User: The target is a GIY-YIG nuclease family protein from Bradyrhizobium barranii.

Target sequence: MSADWSRRFLPPVREHRQLYVIQDPGSGFLKIGKAFDPEGRLSQFQTGTPHQLTIVHTHCCEDDAEAPALEPMVHRILAEHRVRGEWFNVTLDQAKAAIAQARAQLFR

Starting nanobody, numbered sequentially: QVQLVESGGGVVQAGGSLRLSCAASGSTFNIDAMAWYRQAPGNVRRLVAAISIARGRINYEDSVRGRFTISRDNAENTVSLQMNSLKPEDTAIYYCNVEVDDPERDYSYDSWGQGTQVTVSS

Here is the predicted structure of the unmutated complex.
Amino acid sequence: MSADWSRRFLPPVREHRQLYVIQDPGSGFLKIGKAFDPEGRLSQFQTGTPHQLTIVHTHCCEDDAEAPALEPMVHRILAEHRVRGEWFNVTLDQAKAAIAQARAQLFR
Amino acid sequence: QVQLVESGGGVVQAGGSLRLSCAASGSTFNIDAMAWYRQAPGNVRRLVAAISIARGRINYEDSVRGRFTISRDNAENTVSLQMNSLKPEDTAIYYCNVEVDDPERDYSYDSWGQGTQVTVSS
């Protein structure tokens, strides 16, 4: 192996926390949260259900402060559709619209 | 509740190295990542590096890429930051962070250490 260790350990493009939308196909409900690693979070939630959860959307935040600010705003916008915790009885289009609305409020 | 304790800060000459450690106590299941942030005087706290718990994915700020290495120690609840080729601009208070789910409320929250000072002199 001729490549030095620093090239081996350079990760891909820098990331900060992203908003994710996970769907439970059994109920159709959407979970809206944030993570550095949405696929890793999915695998953690997957152990609690036989239904194959899927990430149906990821909102790419522009800096590290965005997701922590957006997540509670999105939850408030969707509050009347809350099932439990971070799970909502909404369509993907409604979730995306709530994210867009929250972002518009955050950056106005 | 998760509590974080940082150690390893100090004063070092430019070009030197330091290793920071962060030990997490309490429940650590259902956490996304362990991360290091830093705050220089007069600036906002910014992400330095993160390592995801589930998949071990690593992210670095551009200015530290190739010089700093984040890792988890054999104890899963400990994260370290090896800082090599230190520069005066790396001077800051370094904070450990995790985001933890509250299982009773189904909400997540950030838990922060108290910070450890790193000072790099010319």

All structures and binding outcomes here are computational estimates, not measurements.

Are p.Ala54His and p.Asp106Thr together predicted to strengthen or weaken binding?

Expert: They are predicted to weaken it, so the starting design remains the current lead. In CDR2, His54 keeps alanine's contact with target Gly40 and adds Ser43. In CDR3, neutral Thr106 trades aspartate's salt bridge to target Lys31 for a backbone hydrogen bond with Glu86. Losing that charge pair may outweigh the gains.

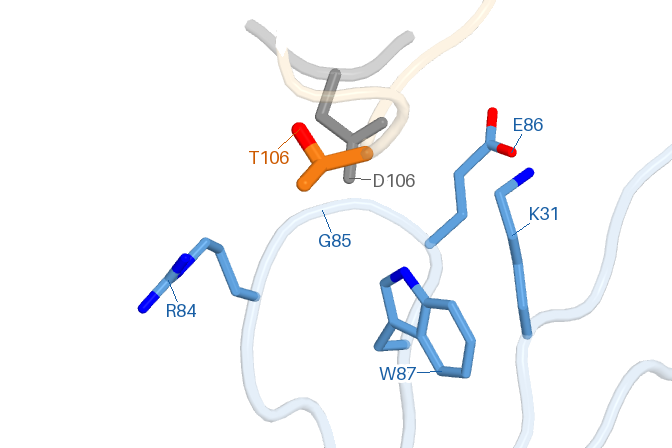
The p.Asp106Thr substitution near target Lys31 and Glu86, with the old side chain gray, the new orange and target residues blue. Dashes in these pictures mark polar contacts in a single prediction; a bond that most other predictions lack is treated as absent in the text.

User: Rank p.Asp32Trp with p.Asp101Leu against the current lead.

Expert: The lead is predicted to bind far more strongly. Its CDR1 Asp32 hydrogen-bonds to the backbone of target Phe36 and Asp37, while CDR3 Asp101 pairs with target Arg41. Hydrophobic replacements cannot reproduce that chemistry, though the variant has no reliable modelled placement to confirm the cause.

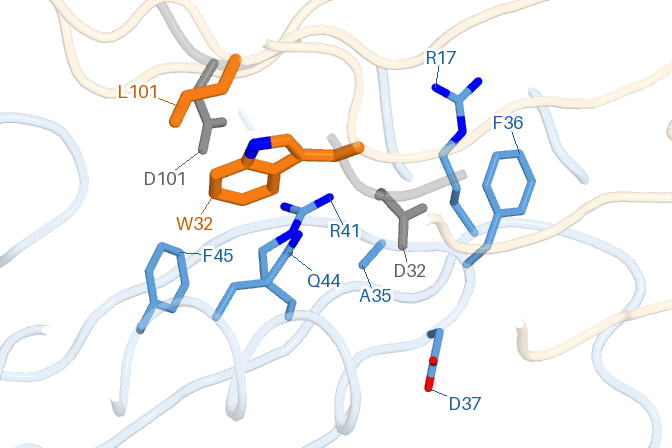
The p.Asp32Trp and p.Asp101Leu substitutions near target Phe36, Asp37 and Arg41.

User: What consequence do p.Ile31Leu, p.Ile53Ala, p.Glu99Asp and p.Asp106Arg have?

Expert: Predicted binding becomes much weaker, and the binder shifts. Leu31 loses a backbone hydrogen bond to target Gln44, which Ala53 only grazes. In CDR3, the shorter Asp99 keeps the salt bridge to target Arg17 but loses Lys34. Arg106 gives up target Lys31 and puts positive charge beside Arg84, probably an unfavorable pairing.

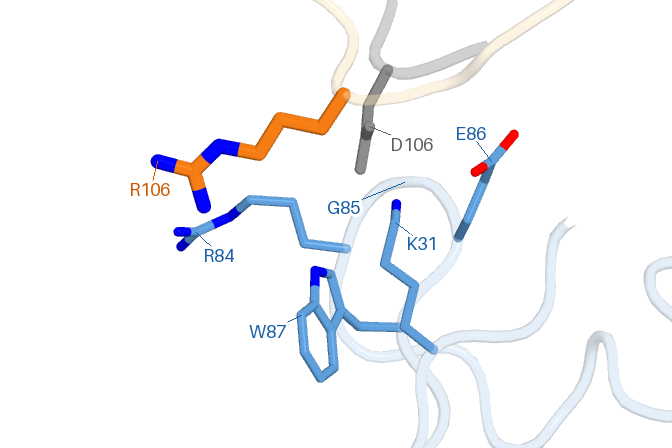
The p.Asp106Arg substitution near target Lys31, Arg84 and Glu86.

User: Do p.Asp32Leu and p.Ala54Gly give better affinity?

Expert: No, predicted affinity is far poorer. Leu32 still touches target Arg41 but cannot hydrogen-bond to the Phe36 and Asp37 backbone. Gly54, lacking a side chain, loses target Gly40. Binder Ser52 also lets go of target Asp37, suggesting that both loops loosen their hold.

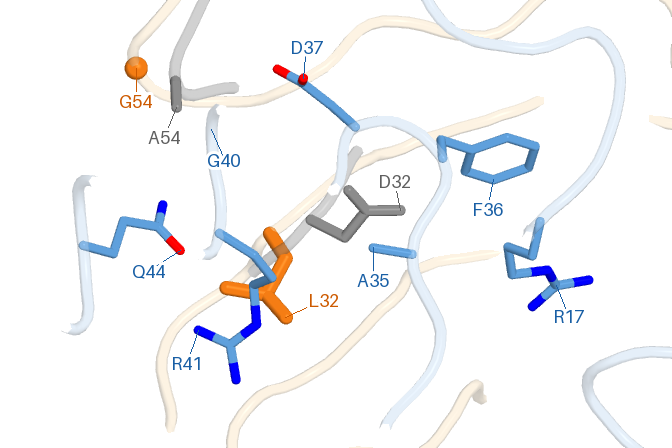
The p.Asp32Leu and p.Ala54Gly substitutions near target Phe36, Gly40 and Arg41.

User: Explain what p.Ser52Leu and p.Asp101Tyr do to binding.

Expert: They enhance predicted binding, and this variant becomes the current lead. CDR2 Leu52 gives up serine's hydrogen bond to target Asp37 but rests against both Asp37 and Phe36. Tyr101 replaces a salt bridge to target Arg41 with packing against Arg41 and Phe45. Covering these exposed aromatic rings plausibly helps.

The binder also shifts. Its Asp32 leaves the target Phe36 backbone and pairs with Arg41, while framework Tyr37 and Arg45 engage target Glu15 and Asp64, respectively.

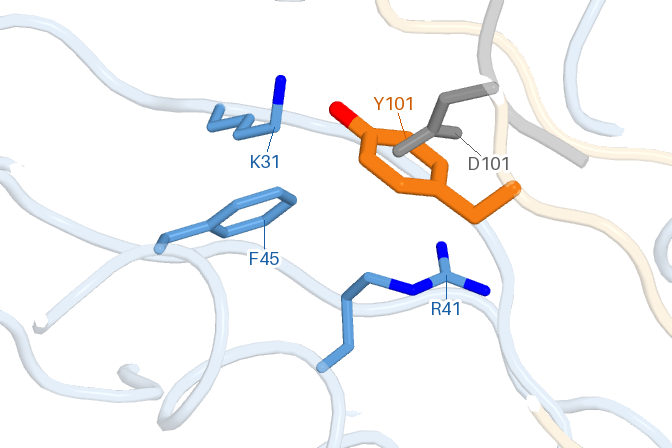
The p.Asp101Tyr substitution near target Arg41 and Phe45.

User: Would p.Ala54Pro, p.Arg55Lys, p.Asn59Lys and p.Tyr107Asn disrupt binding?

Expert: Yes, severely, in the prediction, which finds no dependable arrangement. In the lead, Ala54 touches target Gly40, Arg55 pairs with Asp37, Asn59 meets Val13, and Tyr107 brushes Glu86. Proline may distort CDR2, and lysine lacks arginine's broad hydrogen-bonding group, but no substitution can be singled out.

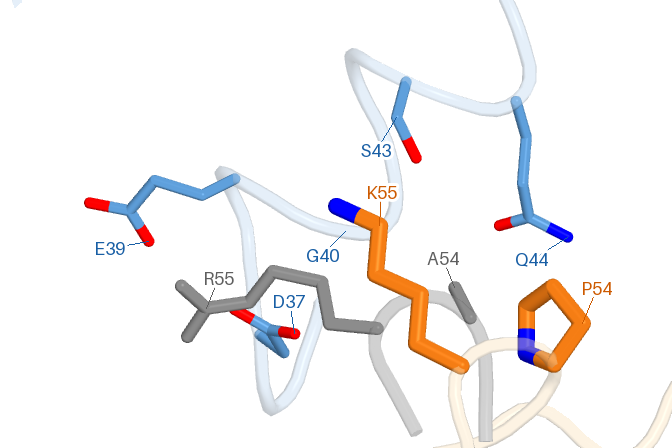
The p.Arg55Lys and p.Ala54Pro substitutions, laid onto the earlier design's pose, near target Asp37 and Gly40.

User: Do p.Asp32Tyr and p.Glu99Ala strengthen or weaken binding?

Expert: They are predicted to weaken it greatly, leaving the binder's position uncertain. The lead's Asp32 pairs with target Arg41, and its Glu99 bridges Arg17 and Arg41 while hydrogen-bonding to the Phe36 backbone. Removing both acids probably leaves this basic patch poorly matched.

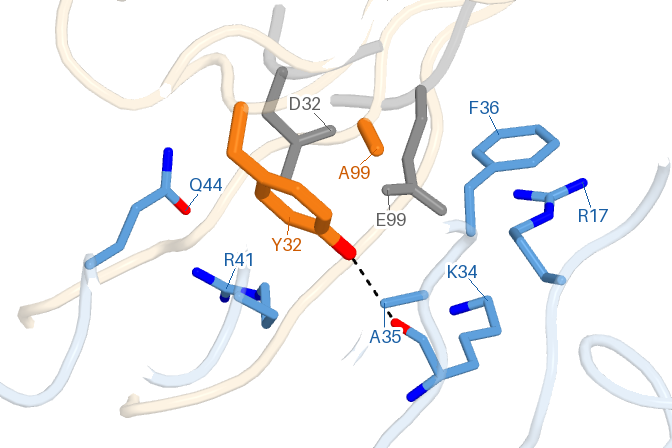
The p.Glu99Ala and p.Asp32Tyr substitutions near target Arg17, Phe36 and Arg41.

User: Which binds more strongly, the current lead or a variant with p.Val98Leu and p.Asp106Glu?

Expert: The lead, by a wide predicted margin. CDR3 Val98 only grazes target Arg17, and leucine makes no lasting contact. Glu106 keeps the charge but pairs with target Arg84, abandoning aspartate's hold on Lys31, Gly85 and the Glu86 backbone. Length may matter here as well as charge.

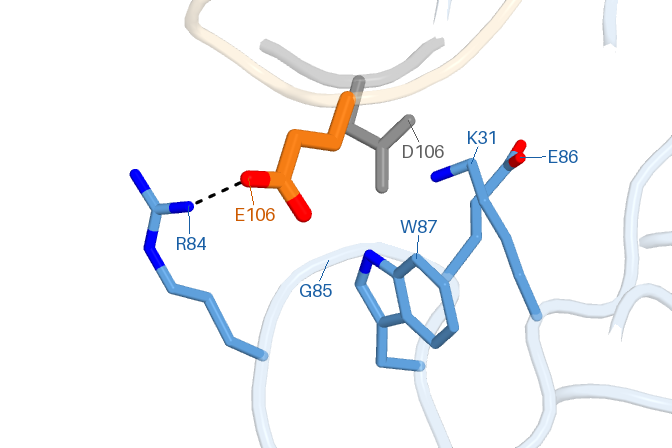
The p.Asp106Glu substitution near target Lys31, Arg84 and Glu86.

User: What happens to binding with p.Asp32Gln and p.Pro103Phe?

Expert: Predicted binding becomes stronger, making this the current lead. Gln32 exchanges the salt bridge to target Arg41 for hydrogen bonds with Arg41 and Gln44. In CDR3, where Pro103 has no stable contact, phenylalanine lies against target Gln44 and Phe45. Either substitution could help by engaging more of this helix.

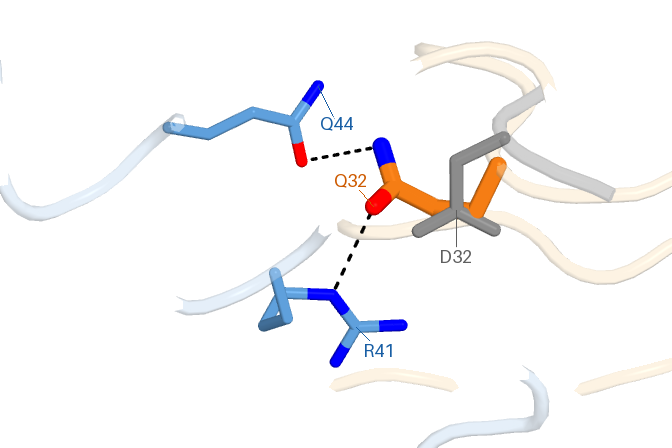
The p.Asp32Gln substitution near target Arg41 and Gln44.

User: Do p.Glu99Asp and p.Phe103Val improve affinity over that lead?

Expert: No, expected affinity is much poorer. Asp99 retains the salt bridges to target Arg17 and Arg41 and the Phe36 backbone bond, though it loses Ala35. The smaller Val103 loses target Phe45 and scarcely reaches Gln44, from which binder Ala54 also separates. Lost helix packing seems the likelier cause.

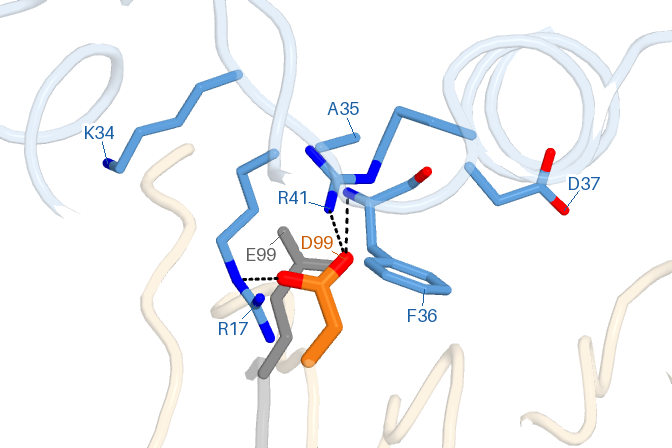
The p.Glu99Asp substitution near target Arg17, Phe36 and Arg41.

User: Explain the effect of p.Glu99Val with p.Tyr101Asp.

Expert: They sharply impair predicted binding. Val99 cannot form glutamate's salt bridges and merely brushes target Arg17. Asp101 pairs with target Arg41 but forfeits tyrosine's Phe45 packing and Lys31 hydrogen bond. The binder shifts, losing framework contacts with target Glu15 and Asp64, so the new charge pair appears insufficient compensation.

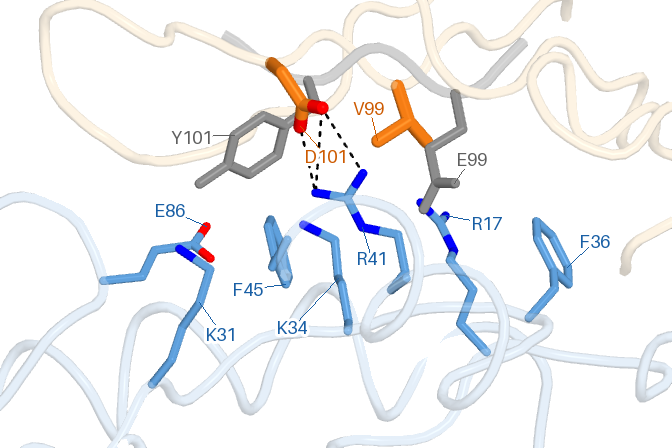
The p.Glu99Val and p.Tyr101Asp substitutions near target Arg17, Arg41 and Phe45.

User: Would p.Ala50Val and p.Tyr101Pro disrupt binding?

Expert: Yes, predicted binding suffers badly, and no trustworthy placement emerges. CDR2 Ala50 sits against target Phe36, where branched valine may not fit. Pro101 removes the aromatic ring that covers target Arg41 and Phe45, and could also bend CDR3.

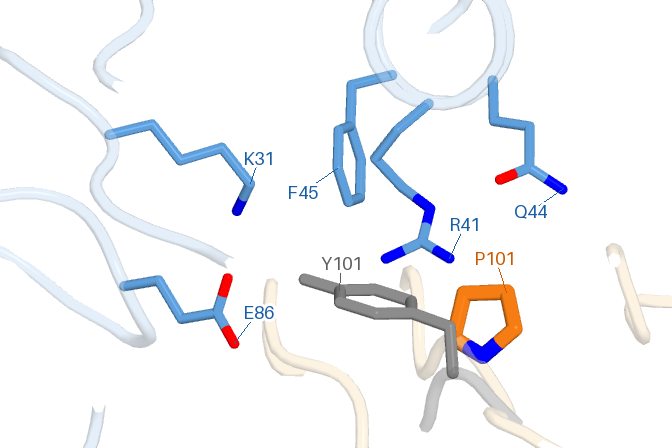
The p.Tyr101Pro substitution near target Lys31, Arg41 and Phe45.

User: Are p.Ala54Val, p.Arg57Lys, p.Glu104Pro and p.Tyr107Arg expected to strengthen or weaken binding?

Expert: They are expected to strengthen it, and all carry forward into the current lead. Val54 touches target Gly40 and Gln44, as alanine does. Binder positions 57 and 104 make no consistent contact before or after, and 107 still only skims target Glu86. These contacts do not explain the gain.

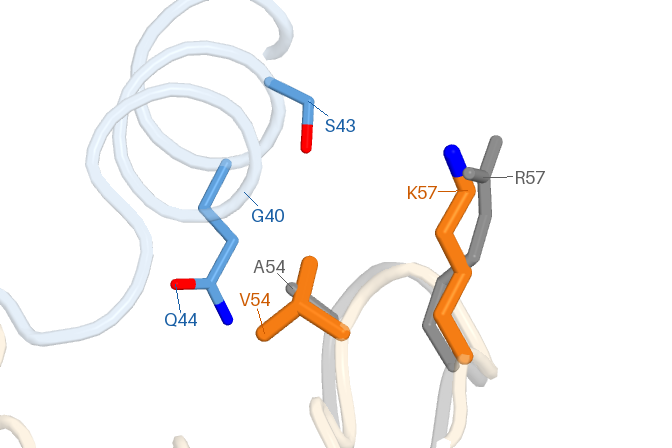
The p.Ala54Val and p.Arg57Lys substitutions, with target Gly40, Ser43 and Gln44.

User: Rank p.Gln32Trp with p.Val54Tyr against the current lead.

Expert: The lead is far stronger in the prediction. Trp32 lies against target Arg41, Gln44 and Phe45 but loses glutamine's hydrogen bonds. Tyr54 keeps target Gln44 and loses Gly40. The binder shifts, breaking framework salt bridges to target Asp64 and Glu15, perhaps because the large rings crowd the helix.

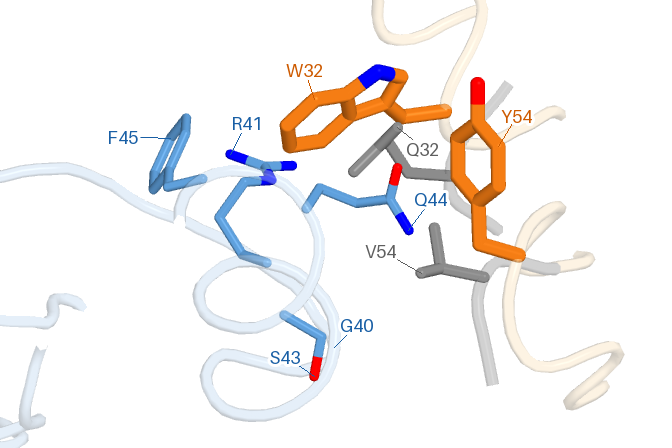
The p.Gln32Trp and p.Val54Tyr substitutions near target Gly40, Arg41 and Gln44.

User: What consequence do p.Asp106Gly and p.Asp110Thr have?

Expert: Computed binding becomes much weaker. Gly106 offers target Lys31 only a backbone hydrogen bond in place of a salt bridge, and loses Gly85 and Glu86. Thr110, also in CDR3, still touches target Arg17 but cannot pair with its charge. The lost salt bridges probably account for the decline.

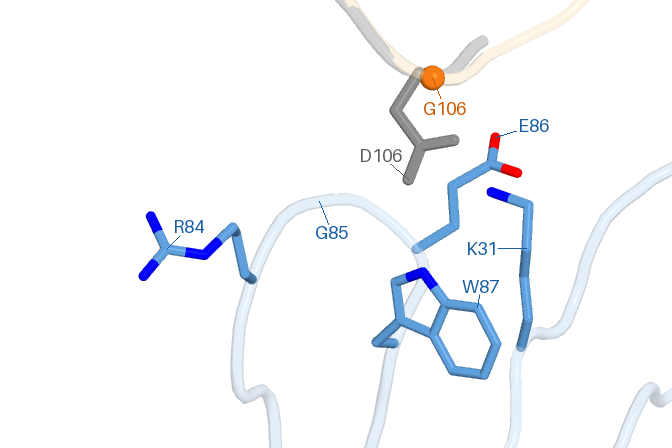
The p.Asp106Gly substitution near target Lys31, Gly85 and Glu86.

User: Do p.Gln32Leu and p.Ser108Glu give better affinity?

Expert: No, predicted affinity is far poorer, with no credible docked arrangement. Leucine cannot make Gln32's hydrogen bonds to target Arg41 and Gln44. CDR3 Ser108 hydrogen-bonds with target Lys34, including its backbone, and a longer, charged glutamate may not fit there.

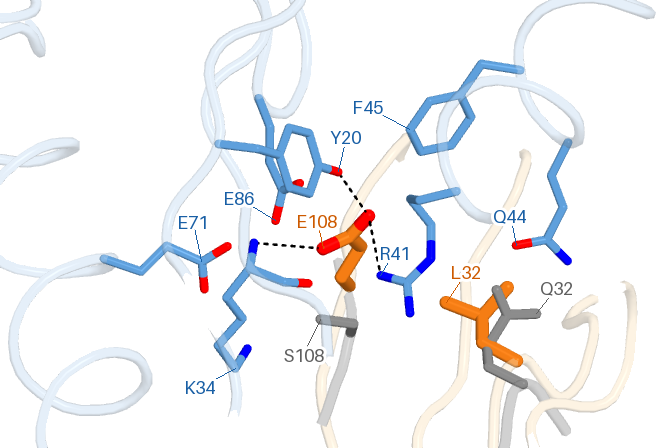
The p.Ser108Glu and p.Gln32Leu substitutions near target Lys34, Arg41 and Gln44.

User: Which design is best overall, and what does this target want?

Expert: The lead from round thirteen has a confidently modelled interface and is predicted to bind far better than the start. It carries p.Asp32Gln, p.Ser52Leu, p.Ala54Val, p.Arg57Lys, p.Asp101Tyr, p.Pro103Phe, p.Glu104Pro and p.Tyr107Arg.

Its sequence: QVQLVESGGGVVQAGGSLRLSCAASGSTFNIQAMAWYRQAPGNVRRLVAAILIVRGKINYEDSVRGRFTISRDNAENTVSLQMNSLKPEDTAIYYCNVEVYDFPRDRSYDSWGQGTQVTVSS

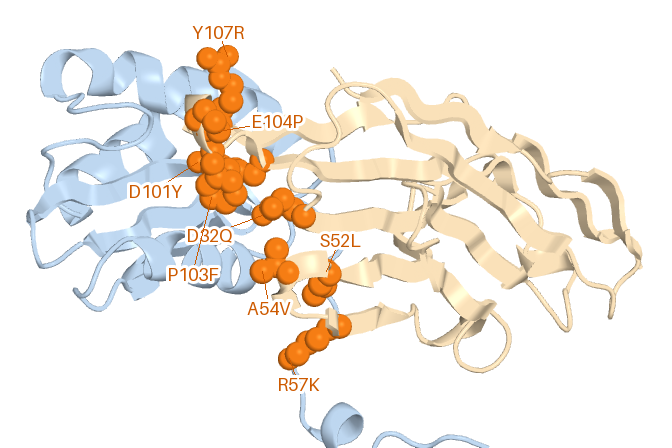
The final complex, with the target pale blue, the binder pale orange and side chains that differ from the start as orange spheres.

Every round combines substitutions, so individual preferences are inferences. The predictions favor aromatic binder residues at 101 and 103 against target Phe45, with Ala50 and Leu52 against Phe36. Along the target's Gly40 to Gln44 stretch, they favor hydrogen-bonding Gln32 and a compact alanine or valine at 54.

They also favor matched charges: binder Glu99 between target Arg17 and Arg41, Asp106 at Lys31, Asp110 at Arg17, and Arg55 at Asp37. Binder Ser108 holds target Lys34, while framework Arg45 and Arg46 pair with target Asp64 and Glu15.

The predictions argue against leucine or aromatic rings at binder position 32, large rings or glycine at 54, proline at 54 or 101, and neutralizing or resizing the acids at 99 and 106.